# Variants of a minibinder against a Cytophagales acylphosphatase

The target is an acylphosphatase from Cytophagales.

Target sequence: MNRRIKVHGKVQGIFFRKNTQQKALELGLYGWVKNEEDGTVSVEIEGELHSILAMQSWLRLGPPNSEVENIEISQGQDQGYNDFLILQ

Starting binder: MDAKALNRLFKKAVKELAENAGKSKKEKLKIAKKYVKEFDKGYRKLTDEESKFEVLSAIESLLFVATGKVYDIEEGDYDEFIEKLPDLEVQ

Predicted complex (target, then binder):
């Protein structure tokens, strides 16, 4: 299963992408995380539904020093990712 | 219910579950059911599919946080799931 997530709030410049990568790999999820020019963070996660639900909960709360206001979630298509990358 | 209100309610629900982390899965499910009813009130007011999907996903995540079980809710089954919520069990 694949989901695309946009994270809104105070979410850039605080190791957000590194924390996201670490959490995704801990949960057995693959995909990527990227800072957007509009100040949001974009995430694509792919894996088992239980891991996706856990990751979504974690993103809503936000890692240390972040202030997540909301997330936007859409259904994605499986890409066959085998790593979790920090994109620029 | 807008996306910011949804996230505030979700955080409140997770905080209450964390305060009751020592309780049984049945007790935590009861807490989660209370918040699912509030999410449903917001869901009923929505007309766009993306916002509906976000609320449905929040419900699935909350039930997983509370019980460790996956309640895979398809949008076509949503009304039936809510109707049966009082009888929902962990095992």
């Amino acid at each position: 299963m694949n989901r695309r997530i946009k994270v809104h709030g105070k979410v850039q410049g605080i190791f957000f992408r590194k924390n996201t990568q670490q959490k995704a790999l801990e949960l057995g999820l693959y995909g990527w995380v990227k800072n957007e020019e509009d100040g949001t963070v974009s995430v694509e996660i792919e894996g088992e539904l239980h891991s996706i639900l856990a990751m979504q909960s974690w993103l809503r709360l936000g890692p240390p020093n972040s202030e997540v206001e909301n997330i936007e979630i859409s259904q994605g298509q499986d890409q066959g990712y085998n790593d979790f990358l920090i994109l620029q | 219910m807008d996306a910011k209100a949804l996230n505030r309610l979700f955080k409140k629900a997770v905080k209450e579950l964390a305060e009751n982390a020592g309780k049984s899965k049945k007790e935590k499910l009861k807490i989660a059911k209370k918040y699912v009813k509030e999410f449903d009130k917001g869901y009923r007011k929505l007309t766009d599919e993306e916002s509906k999907f976000e609320v449905l996903s929040a419900i699935e995540s909350l039930l997983f946080v509370a019980t460790g079980k996956v309640y895979d809710i398809e949008e076509g089954d949503y009304d039936e799931f809510i109707e049966k919520l009082p009888d929902l069990e962990v095992q």

Every structure and binding outcome here comes from computational prediction, and none has been measured.

## Round 1: N7Y

What does N7Y, in the binder's helix 1, do to the starting design?

It is predicted to weaken binding sharply. Binder N7 hydrogen-bonds to the target backbone at R60, V68 and E69, and to the R60 side chain. With tyrosine, the binder cannot be placed reliably on the target. The ring probably does not fit where the compact amide does. The starting design remains the baseline.

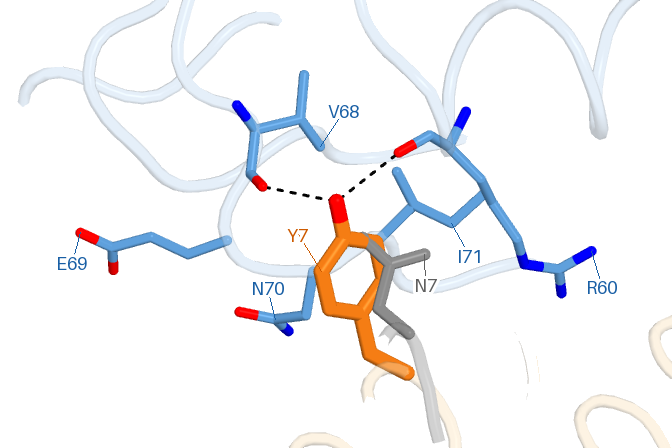
N7Y, with the old side chain gray, the new one orange, and target R60, V68, E69, N70 and I71 blue. Only one of the repeated predictions is pictured each time, with dashes for its possible hydrogen bonds; the text counts only contacts that most of the models share.

## Round 2: E54W, S61V and V70Y

How do E54W and S61V in helix 3 fare alongside the loop replacement V70Y?

Together they are expected to reduce affinity greatly, so the baseline stands. Binder E54 and S61 hydrogen-bond to the target backbone at I73 and L53 respectively, while V70 rests against target L49 and H50. The variant yields no dependable binding geometry. Added bulk or the missing serine hydroxyl could be responsible.

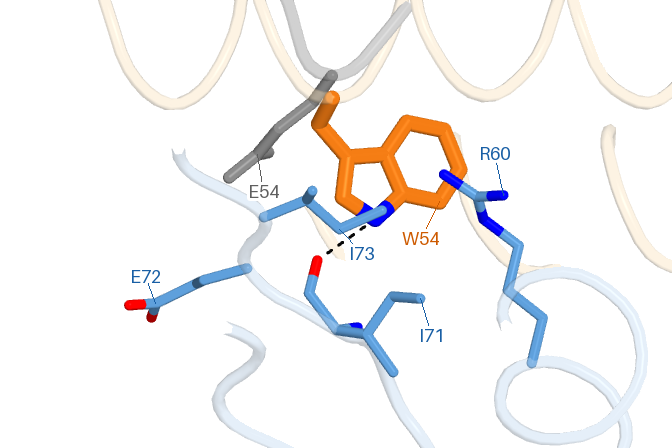
E54W beside target R60, I71, E72 and I73.

## Round 3: F53K

What happens when F53K puts a charge in place of a ring in helix 3?

Binding is predicted to weaken severely, and F53 stays. The phenylalanine lies against target R3, I73 and S74, whereas lysine makes no lasting contact. Binder S57 also loses its hydrogen bond to target R3. These target strands seem to suit a broad, nonpolar face.

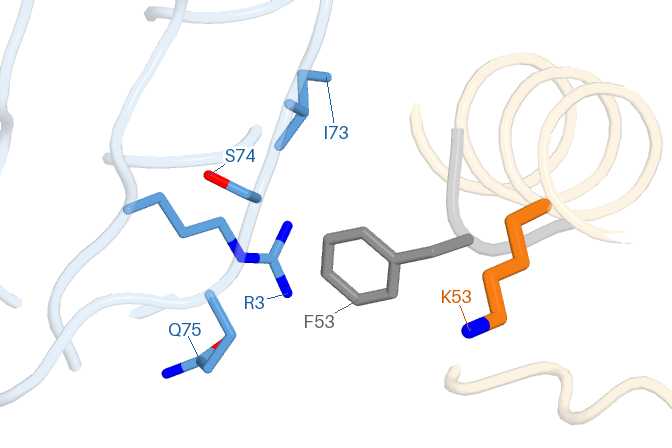
F53K with target R3, I73, S74 and Q75.

## Round 4: N7W

How does helix 1 respond to N7W?

A large reduction in affinity is expected, and the baseline keeps N7. As with tyrosine, no trustworthy complex emerges. Tryptophan can donate a hydrogen bond, but its bulky ring is unlikely to reproduce asparagine's close fit to the target backbone.

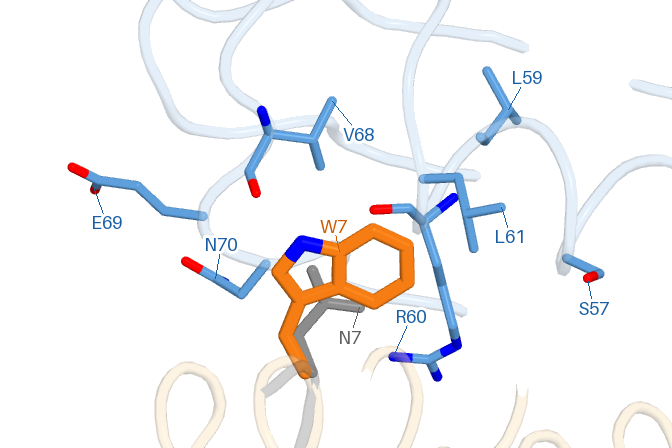
N7W, laid onto the earlier design's pose, near target R60, L61, V68, E69 and N70.

## Round 5: K4L and E54R

What comes of pairing K4L in helix 1 with E54R in helix 3?

The pair is predicted to weaken binding and is dropped. Binder L4 still touches target E69 and N70 but cannot keep lysine's salt bridge to E69. Binder R54 gains a salt bridge to target E72 while giving up the hydrogen bond to the I73 backbone. The new charge pair apparently fails to repay the losses.

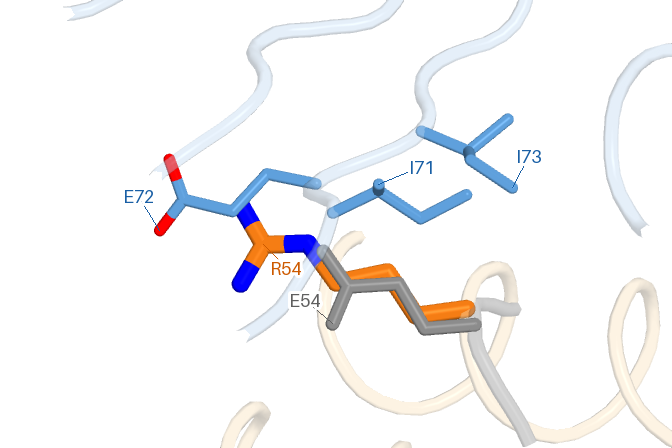
E54R next to target I71, E72 and I73.

## Round 6: F10Y

Does the hydroxyl added by F10Y in helix 1 matter?

It is expected to enhance affinity, and this variant becomes the baseline. Binder F10 sits against target S57, R60 and L61. Tyrosine stays against S57 and R60 and adds a hydrogen bond to that serine. Giving the ring a polar partner plausibly explains the gain, even though hydrogen bonds to target R3 and Q56 disappear elsewhere.

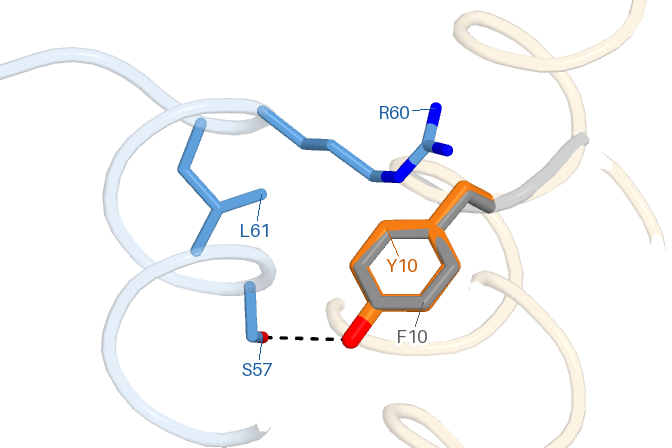
F10Y with target S57, R60 and L61.

## Round 7: F64Y and V70A

What is the effect of F64Y in helix 3 together with V70A in the loop?

They are predicted to strengthen binding, and both join the baseline. Binder Y64 reaches target A54 as well as H50 and L53, which F64 already touches. The smaller A70 retains valine's contacts with target L49 and H50. Less bulk in the loop may let the helix settle closer, but this round cannot separate the replacements.

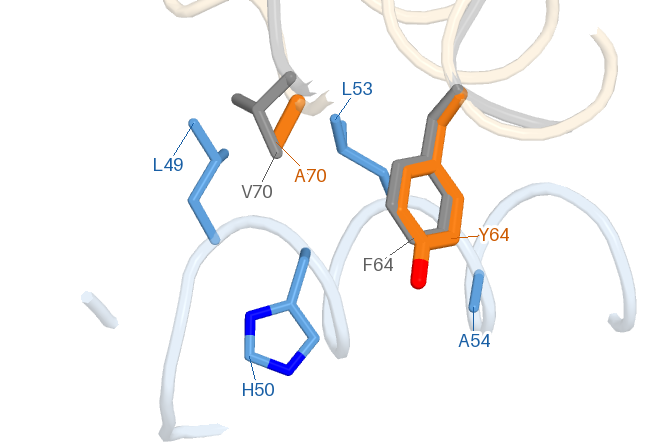
F64Y and V70A beside target L49, H50, L53 and A54.

## Round 8: L6A and Y10H

How do L6A and Y10H, both in helix 1, compare with the baseline?

They are expected to reduce affinity substantially, and neither is kept. Binder L6 only grazes target R60, and alanine has no stable contact. Binder H10 still meets R60 but loses tyrosine's hydrogen bond and packing with target S57. The salt bridge from binder K4 to target E69 also goes. Histidine's shorter reach is a likely cause, though L6A may contribute.

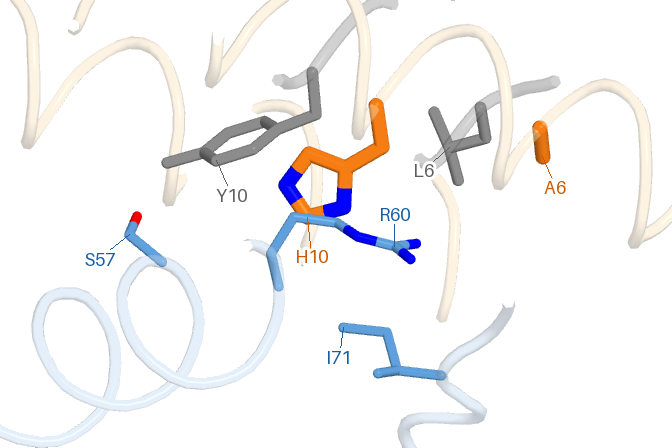
Y10H and L6A near target S57, R60 and I71.

## Round 9: A70Y

What does A70Y do in the loop?

It is predicted to weaken binding greatly, so A70 remains. Tyrosine touches target L49 and L53 instead of L49 and H50. Meanwhile binder F53 comes away from target R3 and S74, and binder D72 from target L49. This suggests that a large ring here displaces other parts of the interface.

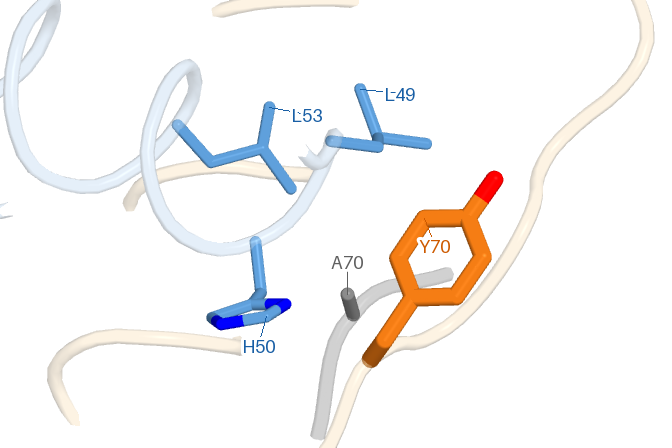
A70Y with target L49, H50 and L53.

## Round 10: N7Q, F53L and Y64F

What follows when N7Q in helix 1 accompanies F53L and Y64F in helix 3?

Expected affinity drops steeply, leaving the baseline unchanged. Binder Q7 merely touches target E69, with asparagine's hydrogen bonds gone. Binder L53 just brushes target I73, while F64 keeps tyrosine's contacts. The losses point toward positions 7 and 53: one extra methylene may misplace the amide, and leucine covers less surface than a ring.

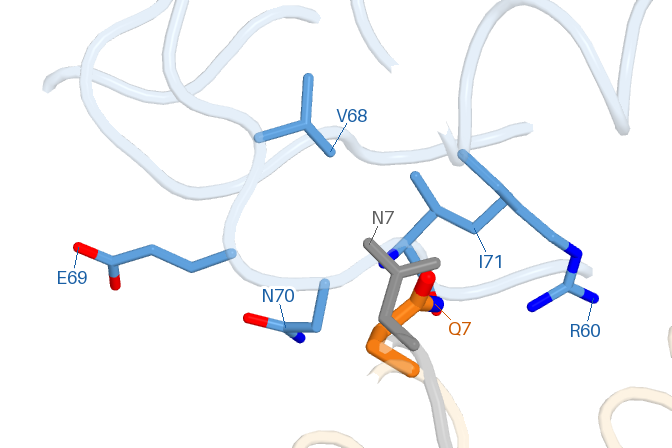
N7Q among target R60, V68, E69, N70 and I71.

## Round 11: F53E and Y64F

How does helix 3 fare with F53E and Y64F?

Much weaker binding is predicted, and the pair is set aside. Glutamate holds none of binder F53's contacts, despite the positive target R3 nearby. Binder F64 retains target H50 and A54 but loses L53. Given round 3, removal of the ring at 53 is the likelier cause, as neither charge appears to substitute for it.

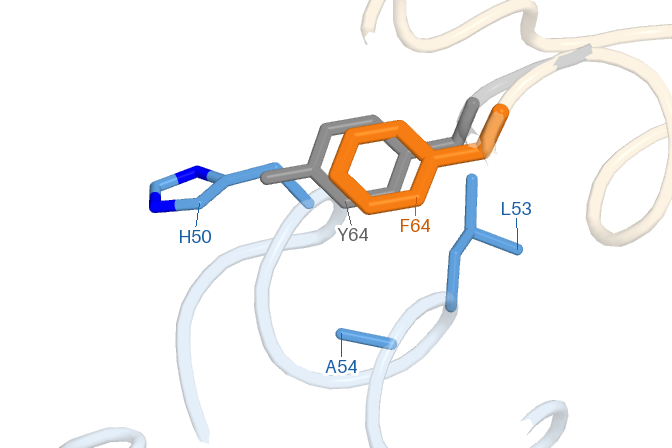
Y64F beside target H50, L53 and A54.

## Round 12: D72K

What does reversing a loop charge with D72K do?

Predicted affinity is essentially unchanged, and the baseline keeps D72. Lysine touches target L49, as aspartate does, and also reaches M1. Elsewhere binder E60 gains a salt bridge to target R3, while binder N7 loses its hydrogen bond to target V68. Such shifts may offset one another, and the charge at 72 seems unimportant.

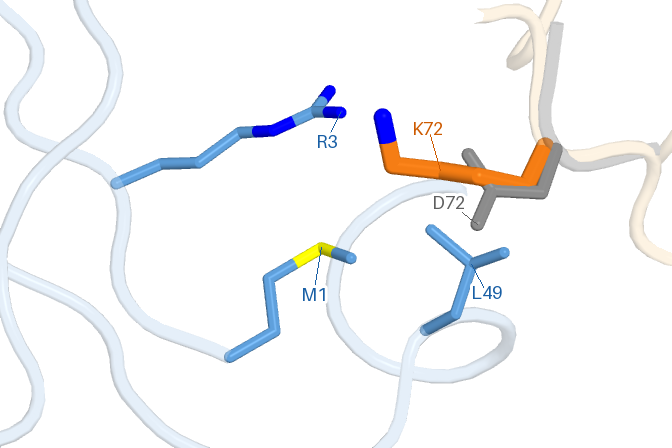
D72K with target M1, R3 and L49.

## Round 13: V14T and A70I

What results from V14T in helix 1 and A70I in the loop?

The combination is expected to reduce affinity and is not carried forward. Binder T14 still meets target L61, and binder I70 still meets target L49 and H50. However, binder Y64 loses target A54, D72 loses target L49, and N7 loses its hydrogen bond to target E69. Crowding at 70 would agree with round 9, although V14T may share the responsibility.

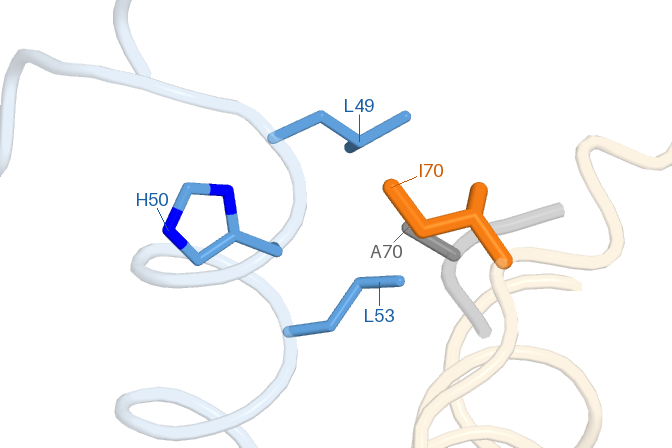
A70I near target L49, H50 and L53.

## Round 14: A3T and V14H

Do A3T and V14H in helix 1 alter binding?

They leave predicted binding about level, so the baseline holds. Binder T3 adds a hydrogen bond to target N70, which alanine only touches, and H14 keeps valine's contact with target L61. An added hydrogen bond need not help, perhaps because both partners must give up bonds to water.

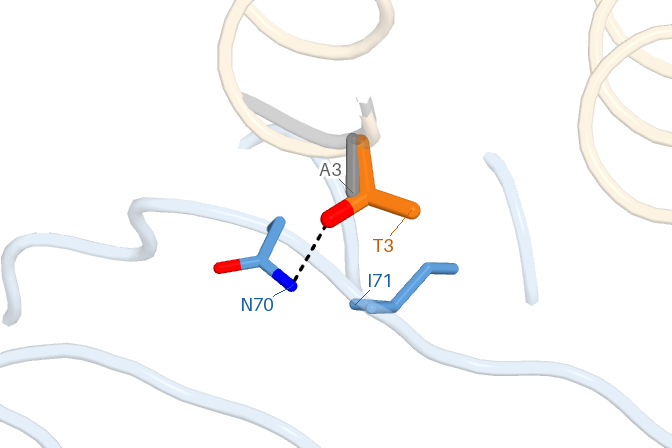
A3T beside target N70 and I71.

## Round 15: K11V

How does K11V, a shorter side chain in helix 1, perform?

No appreciable change in affinity is expected, and K11 stays. Valine preserves the contact with target L61 but loses lysine's hydrogen bond to the V68 backbone. Binder N7 also loses its bonds to target V68 and E69. The contacts do not explain why these losses cost so little.

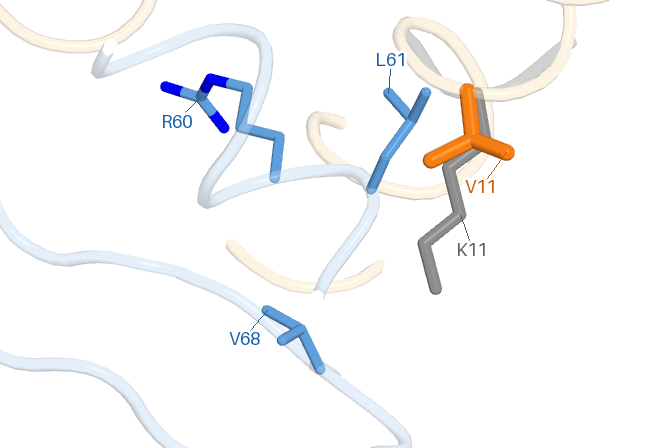
K11V with target R60, L61 and V68.

## Round 16: V14A, E54N and E60K

What happens with V14A in helix 1 plus E54N and E60K in helix 3?

The set is predicted to strengthen binding, and all three enter the baseline. Binder A14 still touches target L61. Binder N54 retains glutamate's hydrogen bonds with target R60 and I73 and now also nestles against I73. Binder K60 stays on target L53, though it brings a positive charge near target R3. A closer fit at 54 may outweigh that repulsion, but no replacement is tested alone.

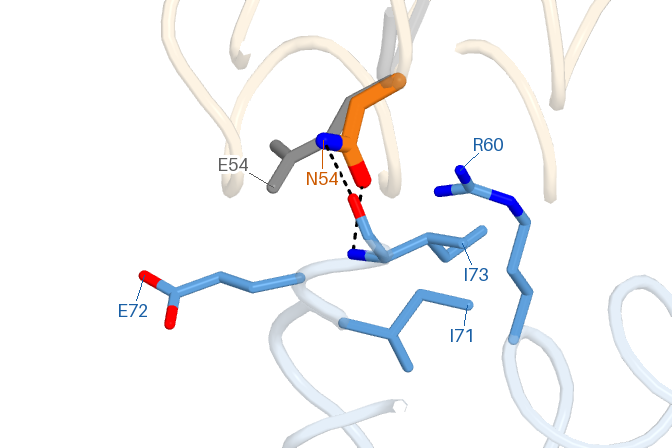
E54N next to target R60, I71, E72 and I73.

## Round 17: Y10E, A58V and S61L

How does Y10E in helix 1 combine with A58V and S61L in helix 3?

A major loss of affinity is predicted, and none is adopted. In the baseline, Y10 lies across target S57, R60 and L61, A58 skims target R60, and S61 hydrogen-bonds to the target's L53 backbone. The variant's placement is too uncertain to read contacts from. Loss of the ring, loss of hydrogen bonds and crowding are all possible causes.

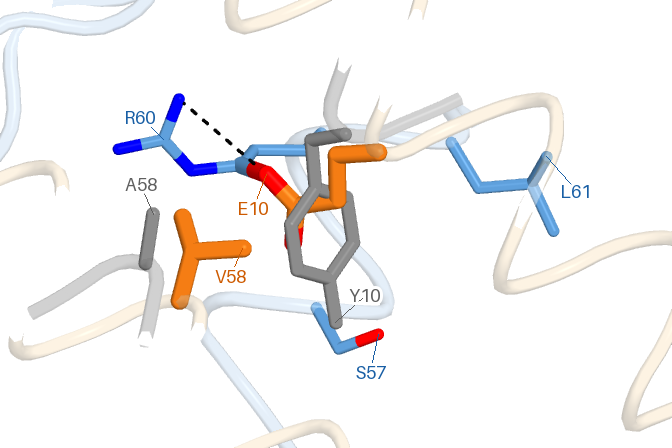
Y10E and A58V near target S57, R60 and L61.

## Round 18: K4R, K41E and Y64F

What do K4R, K41E and Y64F, in helices 1, 2 and 3 respectively, do together?

Affinity is expected to stay much the same, and the baseline is retained. Binder R4 preserves the salt bridge to target E69, and position 41 has no persistent target contact with either residue. Binder F64 touches target H50, L53 and A54 just as tyrosine does. The hydroxyl at 64 therefore looks dispensable, hinting, without proof, that V70A matters more in round 7.

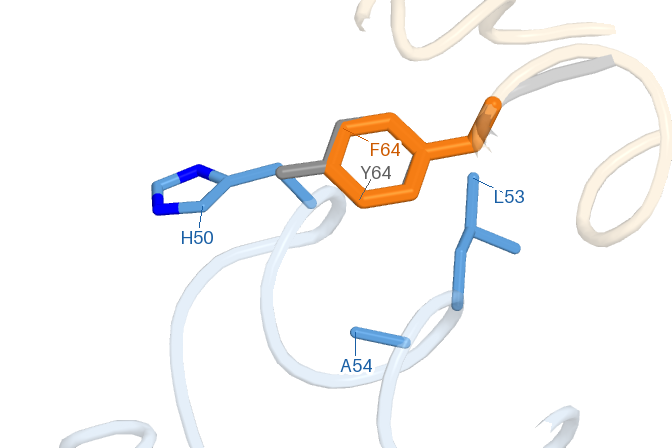
Y64F with target H50, L53 and A54.

## The resulting design

The best design overall is the baseline from round 16, carrying F10Y, V14A, E54N, E60K, F64Y and V70A. It is predicted to bind far more strongly than the start, and its interface is modelled with confidence.

Final sequence: MDAKALNRLYKKAAKELAENAGKSKKEKLKIAKKYVKEFDKGYRKLTDEESKFNVLSAIKSLLYVATGKAYDIEEGDYDEFIEKLPDLEVQ

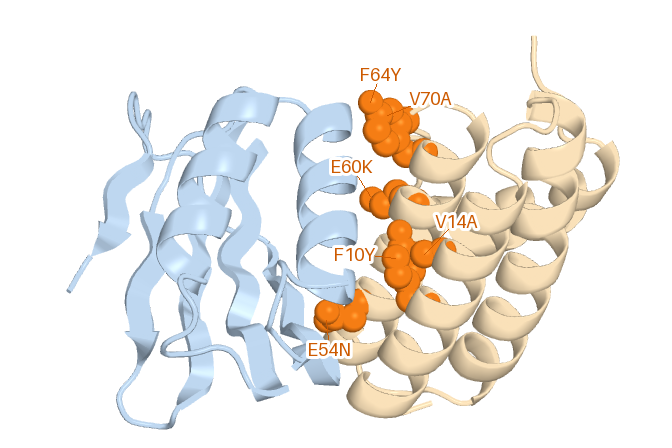
The whole final complex, with the target pale blue, the binder pale orange, and side chains that differ from the start as orange spheres.

## What this target wants from a binder

On binder helix 1, the predictions favor asparagine at 7, bonded to the target backbone at R60, V68 and E69, and tyrosine at 10, resting on target R60 and bonded to S57. Lysine or arginine at 4 can pair with target E69.

On helix 3, they favor phenylalanine at 53 against target R3, I73 and S74, and either phenylalanine or tyrosine at 64 against target H50, L53 and A54. The best design also has N54 and S61 bonded to the target backbone, and a small A70 in the loop, although the support for N54 and S61 comes only from combined replacements. Binder positions 3, 11, 14 and 72 appear more permissive.

The predictions argue against enlarging binder positions 7 or 70 and against exchanging the ring at 53 for a charge. Less directly, they discourage histidine or glutamate at 10 and branched hydrophobic residues at 61. A new salt bridge or hydrogen bond does not by itself ensure stronger predicted binding, so each should be weighed against the contacts it disturbs.